# Interface substitutions in a minibinder against a plant PPPDE domain

The target is a PPPDE domain-containing protein from flowering plants (Mesangiospermae), and the sequence may represent one domain of it. The site consists largely of loops, with contributions from neighboring strands and helices.

Target sequence: MICGVIKRKKKTGSHPVYLNVYDITPMNGYAYWFGLGIYHSGVQVHGVEYAFGAHEYTTTGIFEVEPKRCPGFMFRKSILIGRTDLGPREVRTFMEKLSEEYAGNTYNLITKNCNHFCNDACLGLAGKSIPHWVNRLARLAEL

The binder has 68 residues, forming two helices joined by a long loop.

Starting sequence: MTKEEKILDEIEEVNKIQFKAYYEGKNSPYNKPSKGLKLDPNSEKAQKFLKKKIKESKKQLKEILKKL

Backbone model:
């Protein structure tokens, strides 16, 4: 048994990646009744929640909030998506690169929203997509 | 009001709430202000952008509802 090899692999591969999902209160009522619930989400890793929002400039729309405390939304649930080998510094470098693809003025509620960003982030960090129901409205628009 | 009209009114408010989320988030290295400019969601440019996004999303939502 080679003790050092086992320890190194376990130390490098065990950082949870969560999707924090929010209701848009009070506005999710009627759309939700039709199965068209509209959600906001953020990706939590290493104690930071990353999200994508709209603004009028070509700079990035990526921003950070305290996990589960995105202002203006009501926290619904946290979903463990998977795990990443990346440490805090590597995650920030990853997010910096990803942010170049998510300018604030390209935000679109249907075609390029916070849940699209979270899906790309979860794929890059953990190799897994977010649950389909989180972005159901956008997915229906594609059909 | 019809259910469709209620859903369209909801999408307008969704846009307003989501538009403010960026401005109320914590600053990050990706979000640094440039040369002393302060982002203002109530500025003319920001409000024109928001109005455009509301119009866009209502049109998109009407198209989705036709599929149902």
């Amino acid at each position: 048994m080679i003790c050092g090899v086992i320890k190194r692999k376990k130390k490098t591969g065990s950082h949870p990646v969560y999707l924090n999902v929010y209701d848009i209160t009070p506005m999710n009522g009627y759309a939700y009744w039709f199965g068209l619930g509209i959600y906001h989400s953020g990706v939590q890793v290493h104690g930071v929640e990353y999200a994508f929002g709209a603004h009028e400039y070509t700079t990035t729309g990526i921003f950070e909030v305290e996990p589960k405390r995105c202002p203006g939304f009501m926290f619904r649930k946290s979903i463990l998506i998977g795990r990443t080998d990346l440490g805090p510094r590597e995650v920030r470098t990853f997010m910096e690169k990803l942010s170049e693809e998510y300018a604030g003025n390209t935000y679109n509620l249907i075609t390029k929203n916070c849940n699209h960003f979270c899906n790309d982030a979860c794929l890059g960090l953990a190799g897994k997509s977010i649950p389909h129901w989180v972005n159901r409205l956008a997915r229906l628009a594609e059909l | 009001m019809t259910k469709e009209e209620k859903i369209l009114d909801e999408i307008e408010e969704v846009n307003k709430i989501q538009f403010k989320a960026y401005y109320e988030g914590k600053n990050s290295p990706y979000n640094k202000p440039s040369k002393g400019l302060k982002l203002d969601p109530n500025s003319e440019k920001a409000q024109k952008f928001l109005k455009k996004k509301i119009k866009e999303s209502k049109k998109q939502l009407k198209e989705i509802l036709k599929k149902l």

All structures and effects reported here are computational predictions rather than measurements. Each design is compared with its parent, the best design up to that point, and substitutions always refer to the binder.

## Contacts along both helices and the loop

In the starting design, binder Ile11 touches target Leu109, Tyr30 meets target Arg92, Met95 and Glu96, and Lys45 lies against target Glu56 and Tyr57. The predicted consequence of I11L+Y30H+K45Q is preserved binding. Leu11 and Gln45 keep the same partners, while His30 has no stable contact, suggesting that the loop tyrosine contributes little.

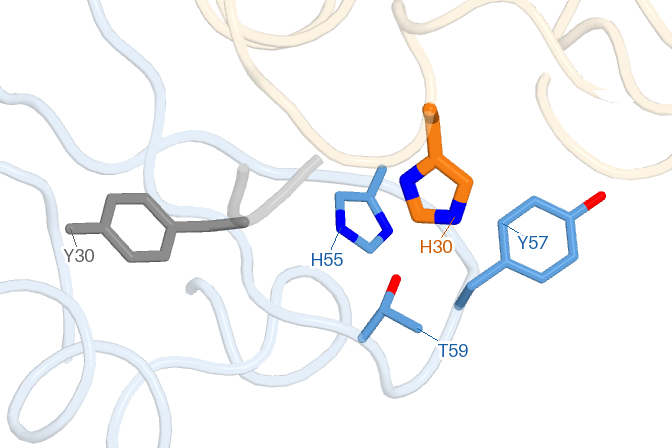
Y30H near target His55, Tyr57 and Thr59, with the parent overlaid on the new pose (old side chain gray, new orange, target blue). These views use one predicted model apiece and draw its polar contacts as dashes; the discussion ignores those that don't recur across predictions.

Y22F+Q60E+L65N alters Tyr22, which rests on target Gly53, His55, Gly61 and Phe63; Gln60, which hydrogen-bonds to target Asn108; and Leu65, which grazes target Leu36. The takeaway is that predicted binding deteriorates. Phe22 keeps its packing, Glu60 loses the hydrogen bond and Asn65 makes no lasting contact, but the cost cannot be assigned to one substitution.

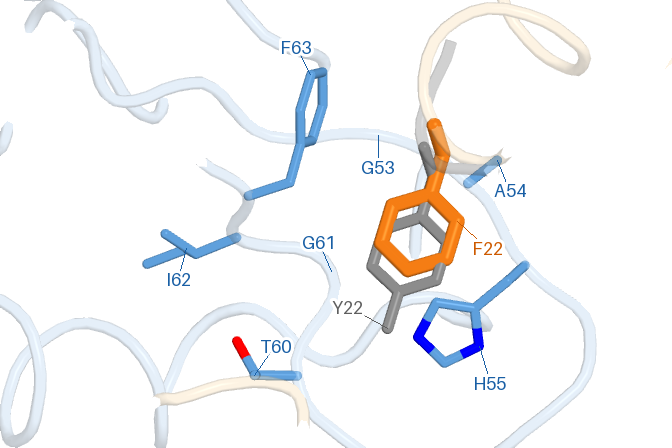
Y22F beside target Gly53, His55, Gly61 and Phe63.

E10I+L68Q replaces Glu10, hydrogen-bonded to the backbone of target Tyr30 and Ala31, and Leu68, which touches target Leu36. In modelled binding, the variant is essentially unchanged. Ile10 lies against target Met27, Tyr30 and Ala31, and Gln68 disengages. Nonpolar contact may offset the lost hydrogen bonds.

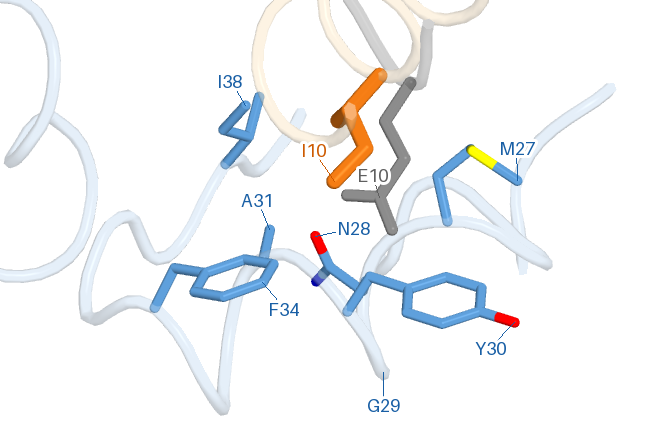
E10I with target Met27, Tyr30 and Ala31.

Binder Ala21 sits against target Phe73, while Ala46 and Leu65 only brush target Glu56 and Leu36, respectively. Adding A21S+A46M+L65I is expected to weaken binding. Ser21 gains a hydrogen bond to the backbone of target Pro71, and Met46 rests on target Glu56. One possibility is that burying a hydroxyl costs more than the new bond returns.

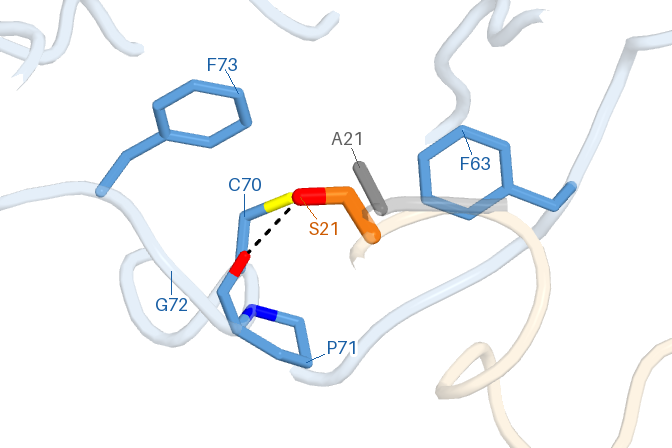
A21S with target Pro71, Gly72 and Phe73.

Y22I+Y30K+Q60R removes the binder rings lying against target Phe63 and Met95, along with the amide bonded to target Asn108. The computed consequence is greatly weakened binding. Lys30 has no stable partner, Arg60 retains only target Ile110, and Ile22 still reaches the tyrosine's neighbors. Since binder Tyr30 has already proved replaceable, a poor fit of branched isoleucine in place of a flat ring is a plausible cause.

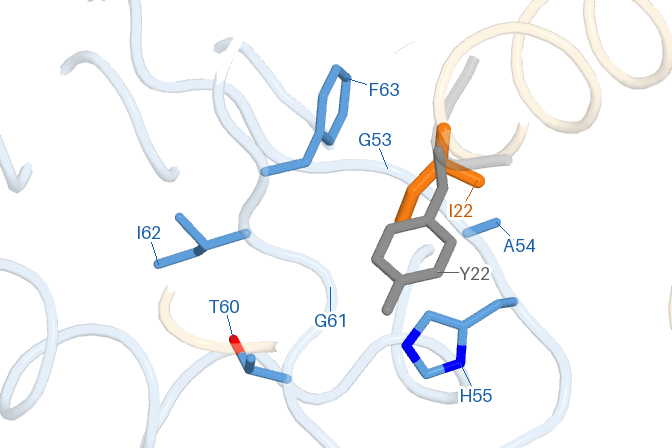
Y22I among target Gly53, Ala54, His55 and Phe63.

E13N+K45W+I64M changes Glu13, next to target Met27; Lys45, on target Glu56 and Tyr57; and Ile64, on target Ile110, Leu137 and Ala141. Here predicted binding deteriorates sharply. Asn13 keeps its partner, Trp45 loses target Tyr57, and Met64 trades target Ile110 for Leu140. Binder Lys67 also loses its bonds to the target backbone, so several disturbances along the second helix may add up.

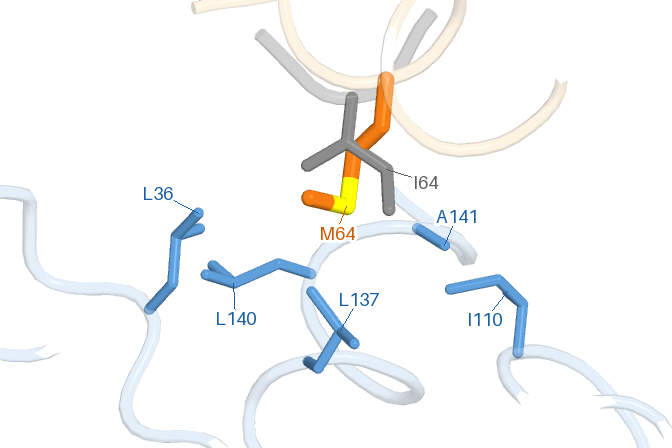
I64M with target Ile110, Leu137, Leu140 and Ala141.

E10N+L68N puts asparagine in place of the glutamate bonded to target Tyr30 and Ala31 and the leucine touching target Leu36. Binding-wise, the variant is predicted to be impaired. Asn10 touches only target Trp33, Asn68 has no stable partner, and binder Lys6 and Ile7 lose target Tyr30. Asparagine may compensate less well than isoleucine at position 10, although its effect is not isolated.

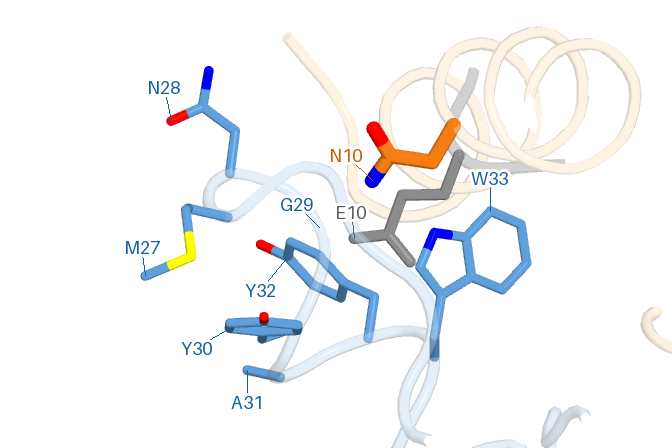
E10N with target Tyr30, Ala31 and Trp33.

## Around target Phe63, Phe73 and Ile110

Binder Gly25, near the end of the first helix, only skims target Phe63, Glu64 and Val65. Adding G25A is predicted to make binding tighter. The new methyl group rests on target Phe63, and binder Asn31 gains a hydrogen bond to the backbone of target Glu64. Alanine probably fills a small gap while also favoring the helix more than glycine does. This design becomes the parent.

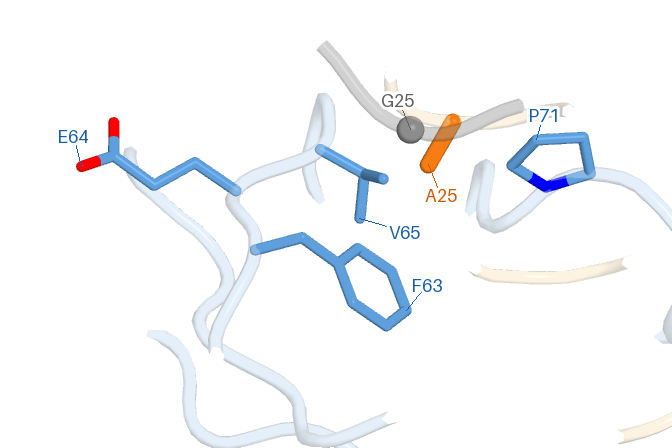
G25A with target Phe63, Glu64, Val65 and Pro71.

K6Y+Q60K changes Lys6, which touches target Tyr30, and Gln60, which contacts target Asn108 and Ile110. The modelled consequence is preserved binding. Tyr6 keeps the same partner, while Lys60 gives up the hydrogen bond and lies along target Ile110 and Thr111. That bond appears dispensable.

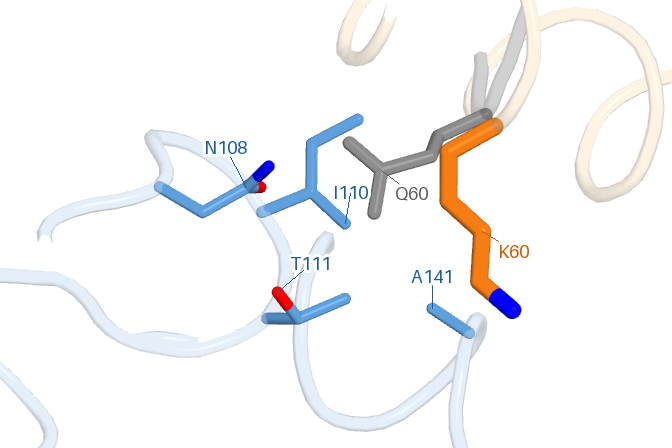
Q60K with target Asn108, Ile110 and Thr111.

I7D+A21W replaces Ile7, against target Tyr30 and Phe34, and Ala21, against target Phe73. The takeaway is a decline in predicted binding. Trp21 spreads across target His40, Phe63 and Cys70 through Phe73, but Asp7 disengages and binder Phe19, Tyr23 and Glu24 lose contacts. The bulky ring may displace its neighbors, or the lost hydrophobic contact at position 7 may be responsible.

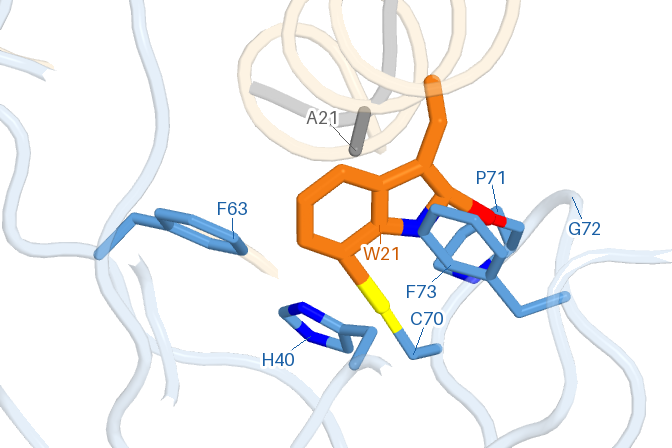
A21W with target His40, Phe63, Pro71 and Phe73.

Y22F+Q60K removes a hydroxyl from Tyr22, which in this parent hydrogen-bonds to the backbone of target Thr60, and replaces the glutamine bonded to target Asn108. In computed binding, the variant is about unchanged. Both bonds disappear, but Phe22 retains the ring's packing and Lys60 touches target Ile110 and Ala141. At position 22, the ring seems to matter more than the hydroxyl.

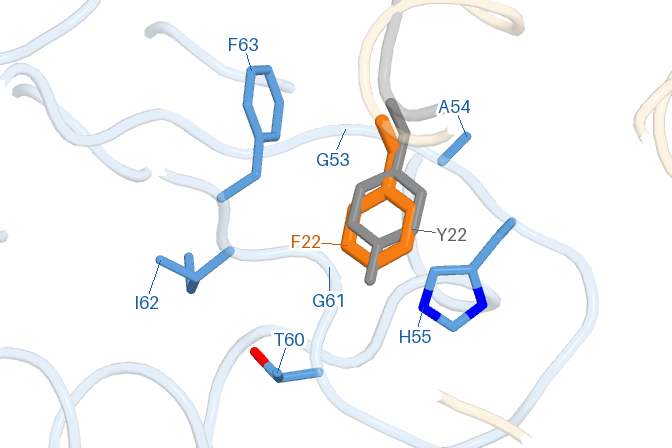
Y22F with target His55, Thr60, Gly61 and Phe63.

Binder Glu56 grazes target Asn108, Gln60 hydrogen-bonds to it, and Ile64 contacts target Ile110, Leu137 and Ala141. Adding E56T+Q60Y+I64D is expected to make little difference to binding. Thr56 now bonds to target Asn108, Tyr60 covers target Asn108, Ile110 and Thr111, and Asp64 bonds to the backbone of target Ala141. This edge apparently accepts polar contacts in place of some hydrophobic packing.

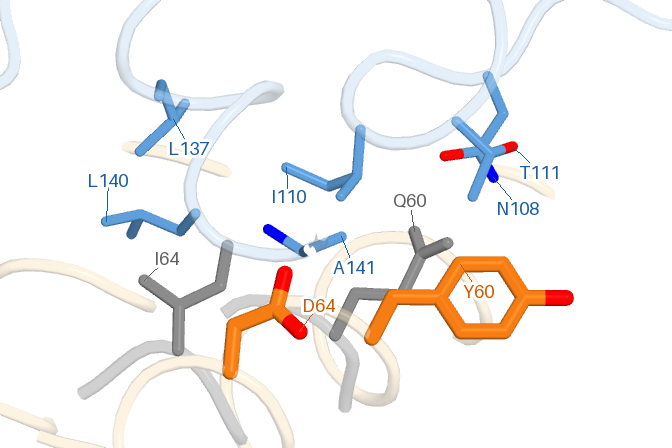
Q60Y+I64D with target Asn108, Ile110, Leu140 and Ala141.

## The target loops bearing Ile38 and His55

E10D shortens the side chain that hydrogen-bonds to the backbone of target Tyr30 and Ala31. The predicted consequence is preserved binding. Asp10 instead bonds to target Trp33 and touches target Met27, suggesting that this region offers interchangeable partners.

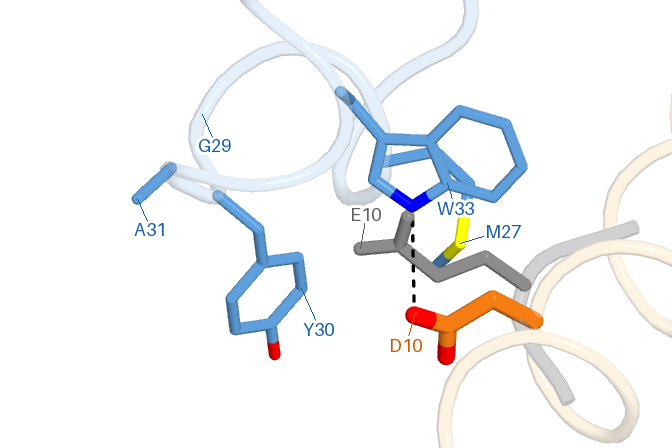
E10D with target Met27, Tyr30, Ala31 and Trp33.

E10Y+K26F replaces the same backbone-bonded glutamate together with Lys26, which has no stable target contact. The takeaway is that modelled binding improves. Tyr10 lies against target Ile38 and hydrogen-bonds to its backbone. Phe26 covers target Gly53, His55, Gly61 and Phe63, while binder Tyr22 leaves target His55 and bonds to target His40. Glycines leave room for a flat ring to approach the backbone, so added aromatic burial is a likely explanation, though neither substitution is tested alone. Both are carried forward.

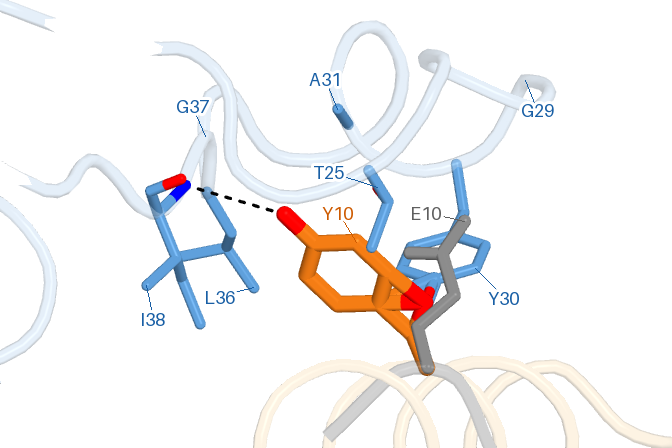
E10Y with target Thr25, Tyr30, Ala31 and Ile38.

Binder Tyr23 touches target His55 and hydrogen-bonds to target Glu56. Binding-wise, the Y23H variant is predicted to be much the same. His23 keeps both interactions, so a smaller polar ring seems sufficient.

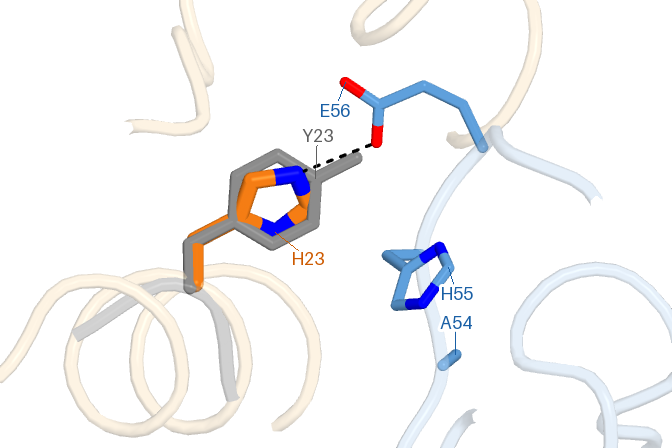
Y23H with target Ala54, His55 and Glu56.

Y23R places a positive charge at the same position, beside target His55 and Glu56. Adding it is expected to leave binding about level. Arg23 forms a salt bridge with target Glu56 but loses target His55, and these changes may cancel.

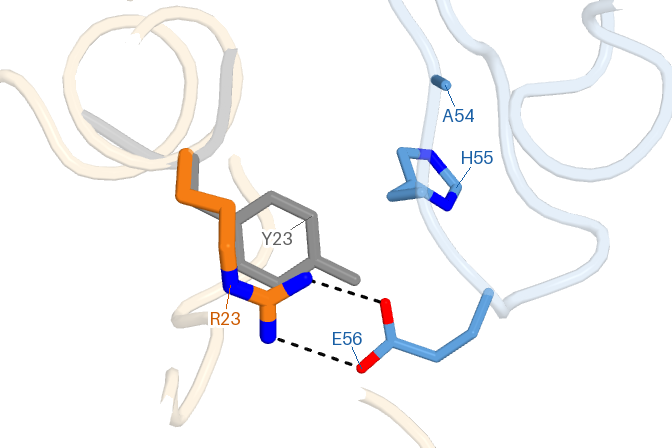
Y23R with target Ala54, His55 and Glu56.

## The binder's connecting loop

E13Y+L39E+S43H changes Glu13, now against target Thr25; Leu39, against target His55 and Tyr57; and Ser43, which skims target Glu56. The computed consequence is weakened binding. None of the new side chains holds a contact, and binder Tyr10 loses its bond to target Ile38. Exchanging a leucine that covers two rings for a carboxylate plausibly contributes.

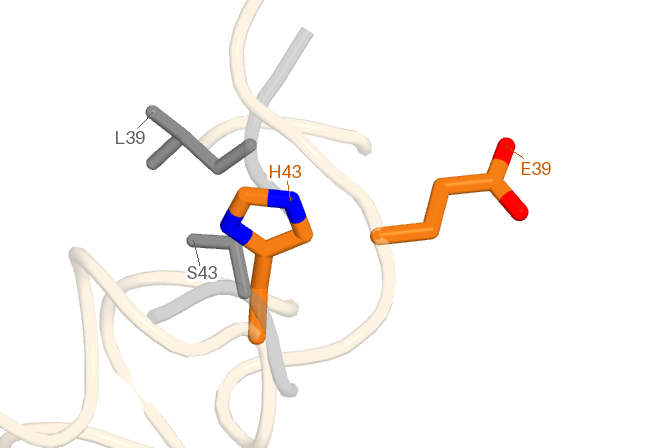
L39E+S43H with the parent overlaid on the new pose and no target residue near enough to draw.

Y30S+P33F+L61V alters binder Tyr30, now along target Glu64, Val65 and Glu66; Pro33, on target Glu64; and Leu61, which brushes target Leu137. Here predicted binding improves. Phe33 settles among target Tyr50, Ile62, Phe63, Glu64, Arg92, Met95, Glu96 and Ser99. Binder Lys32, Phe33 and Ser34 hydrogen-bond to target Arg92, Glu64 and Ile62, respectively, whereas Ser30 and Val61 make only marginal contact. The phenyl ring probably anchors the loop in a pocket between strand and helix, although its effect is not isolated. All three substitutions are retained.

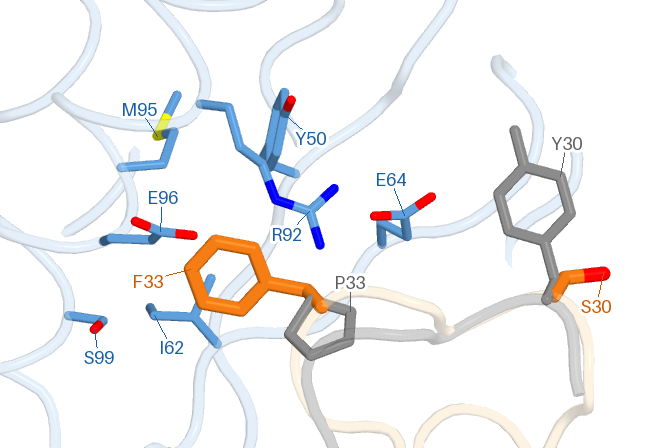
Y30S+P33F with target Tyr50, Ile62, Glu64, Arg92 and Met95.

## The interface as a whole

The best design carries E10Y+G25A+K26F+Y30S+P33F+L61V. Its predicted binding is far better than that of the starting design, and its interface is modelled with confidence.

Final sequence: MTKEEKILDYIEEVNKIQFKAYYEAFNSPSNKFSKGLKLDPNSEKAQKFLKKKIKESKKQVKEILKKL

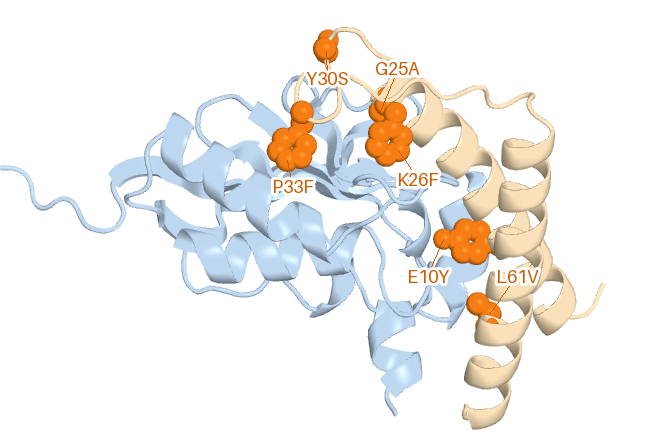
The final complex, with the target pale blue, the binder pale orange and side chains that differ from the start as orange spheres.

The predictions favor aromatic binder residues at several distinct patches: Tyr10 against target Ile38, Tyr22 and Phe26 around target Gly53 and Phe63, and Phe33 in the pocket lined by target Tyr50, Ile62 and Met95. Support for these comes from combined substitutions, whereas the preference for alanine over glycine at position 25 is shown directly. Alanine also appears to suit position 21, facing target Phe73, and leucine position 39, over target His55 and Tyr57. Binder Val14, Ile17, Gln18 and Phe49 supply further contacts but remain untested.

Other positions allow more freedom. Position 23 accepts tyrosine, histidine or arginine as a partner for target Glu56, and position 60 accepts glutamine, lysine or tyrosine beside target Ile110. With the caution that each is tested alongside other substitutions, the predictions argue against serine or tryptophan at position 21, loss of the ring at 22, and acidic residues at the hydrophobic contacts made by 7 and 39. They also strongly disfavor the combination E13N+K45W+I64M.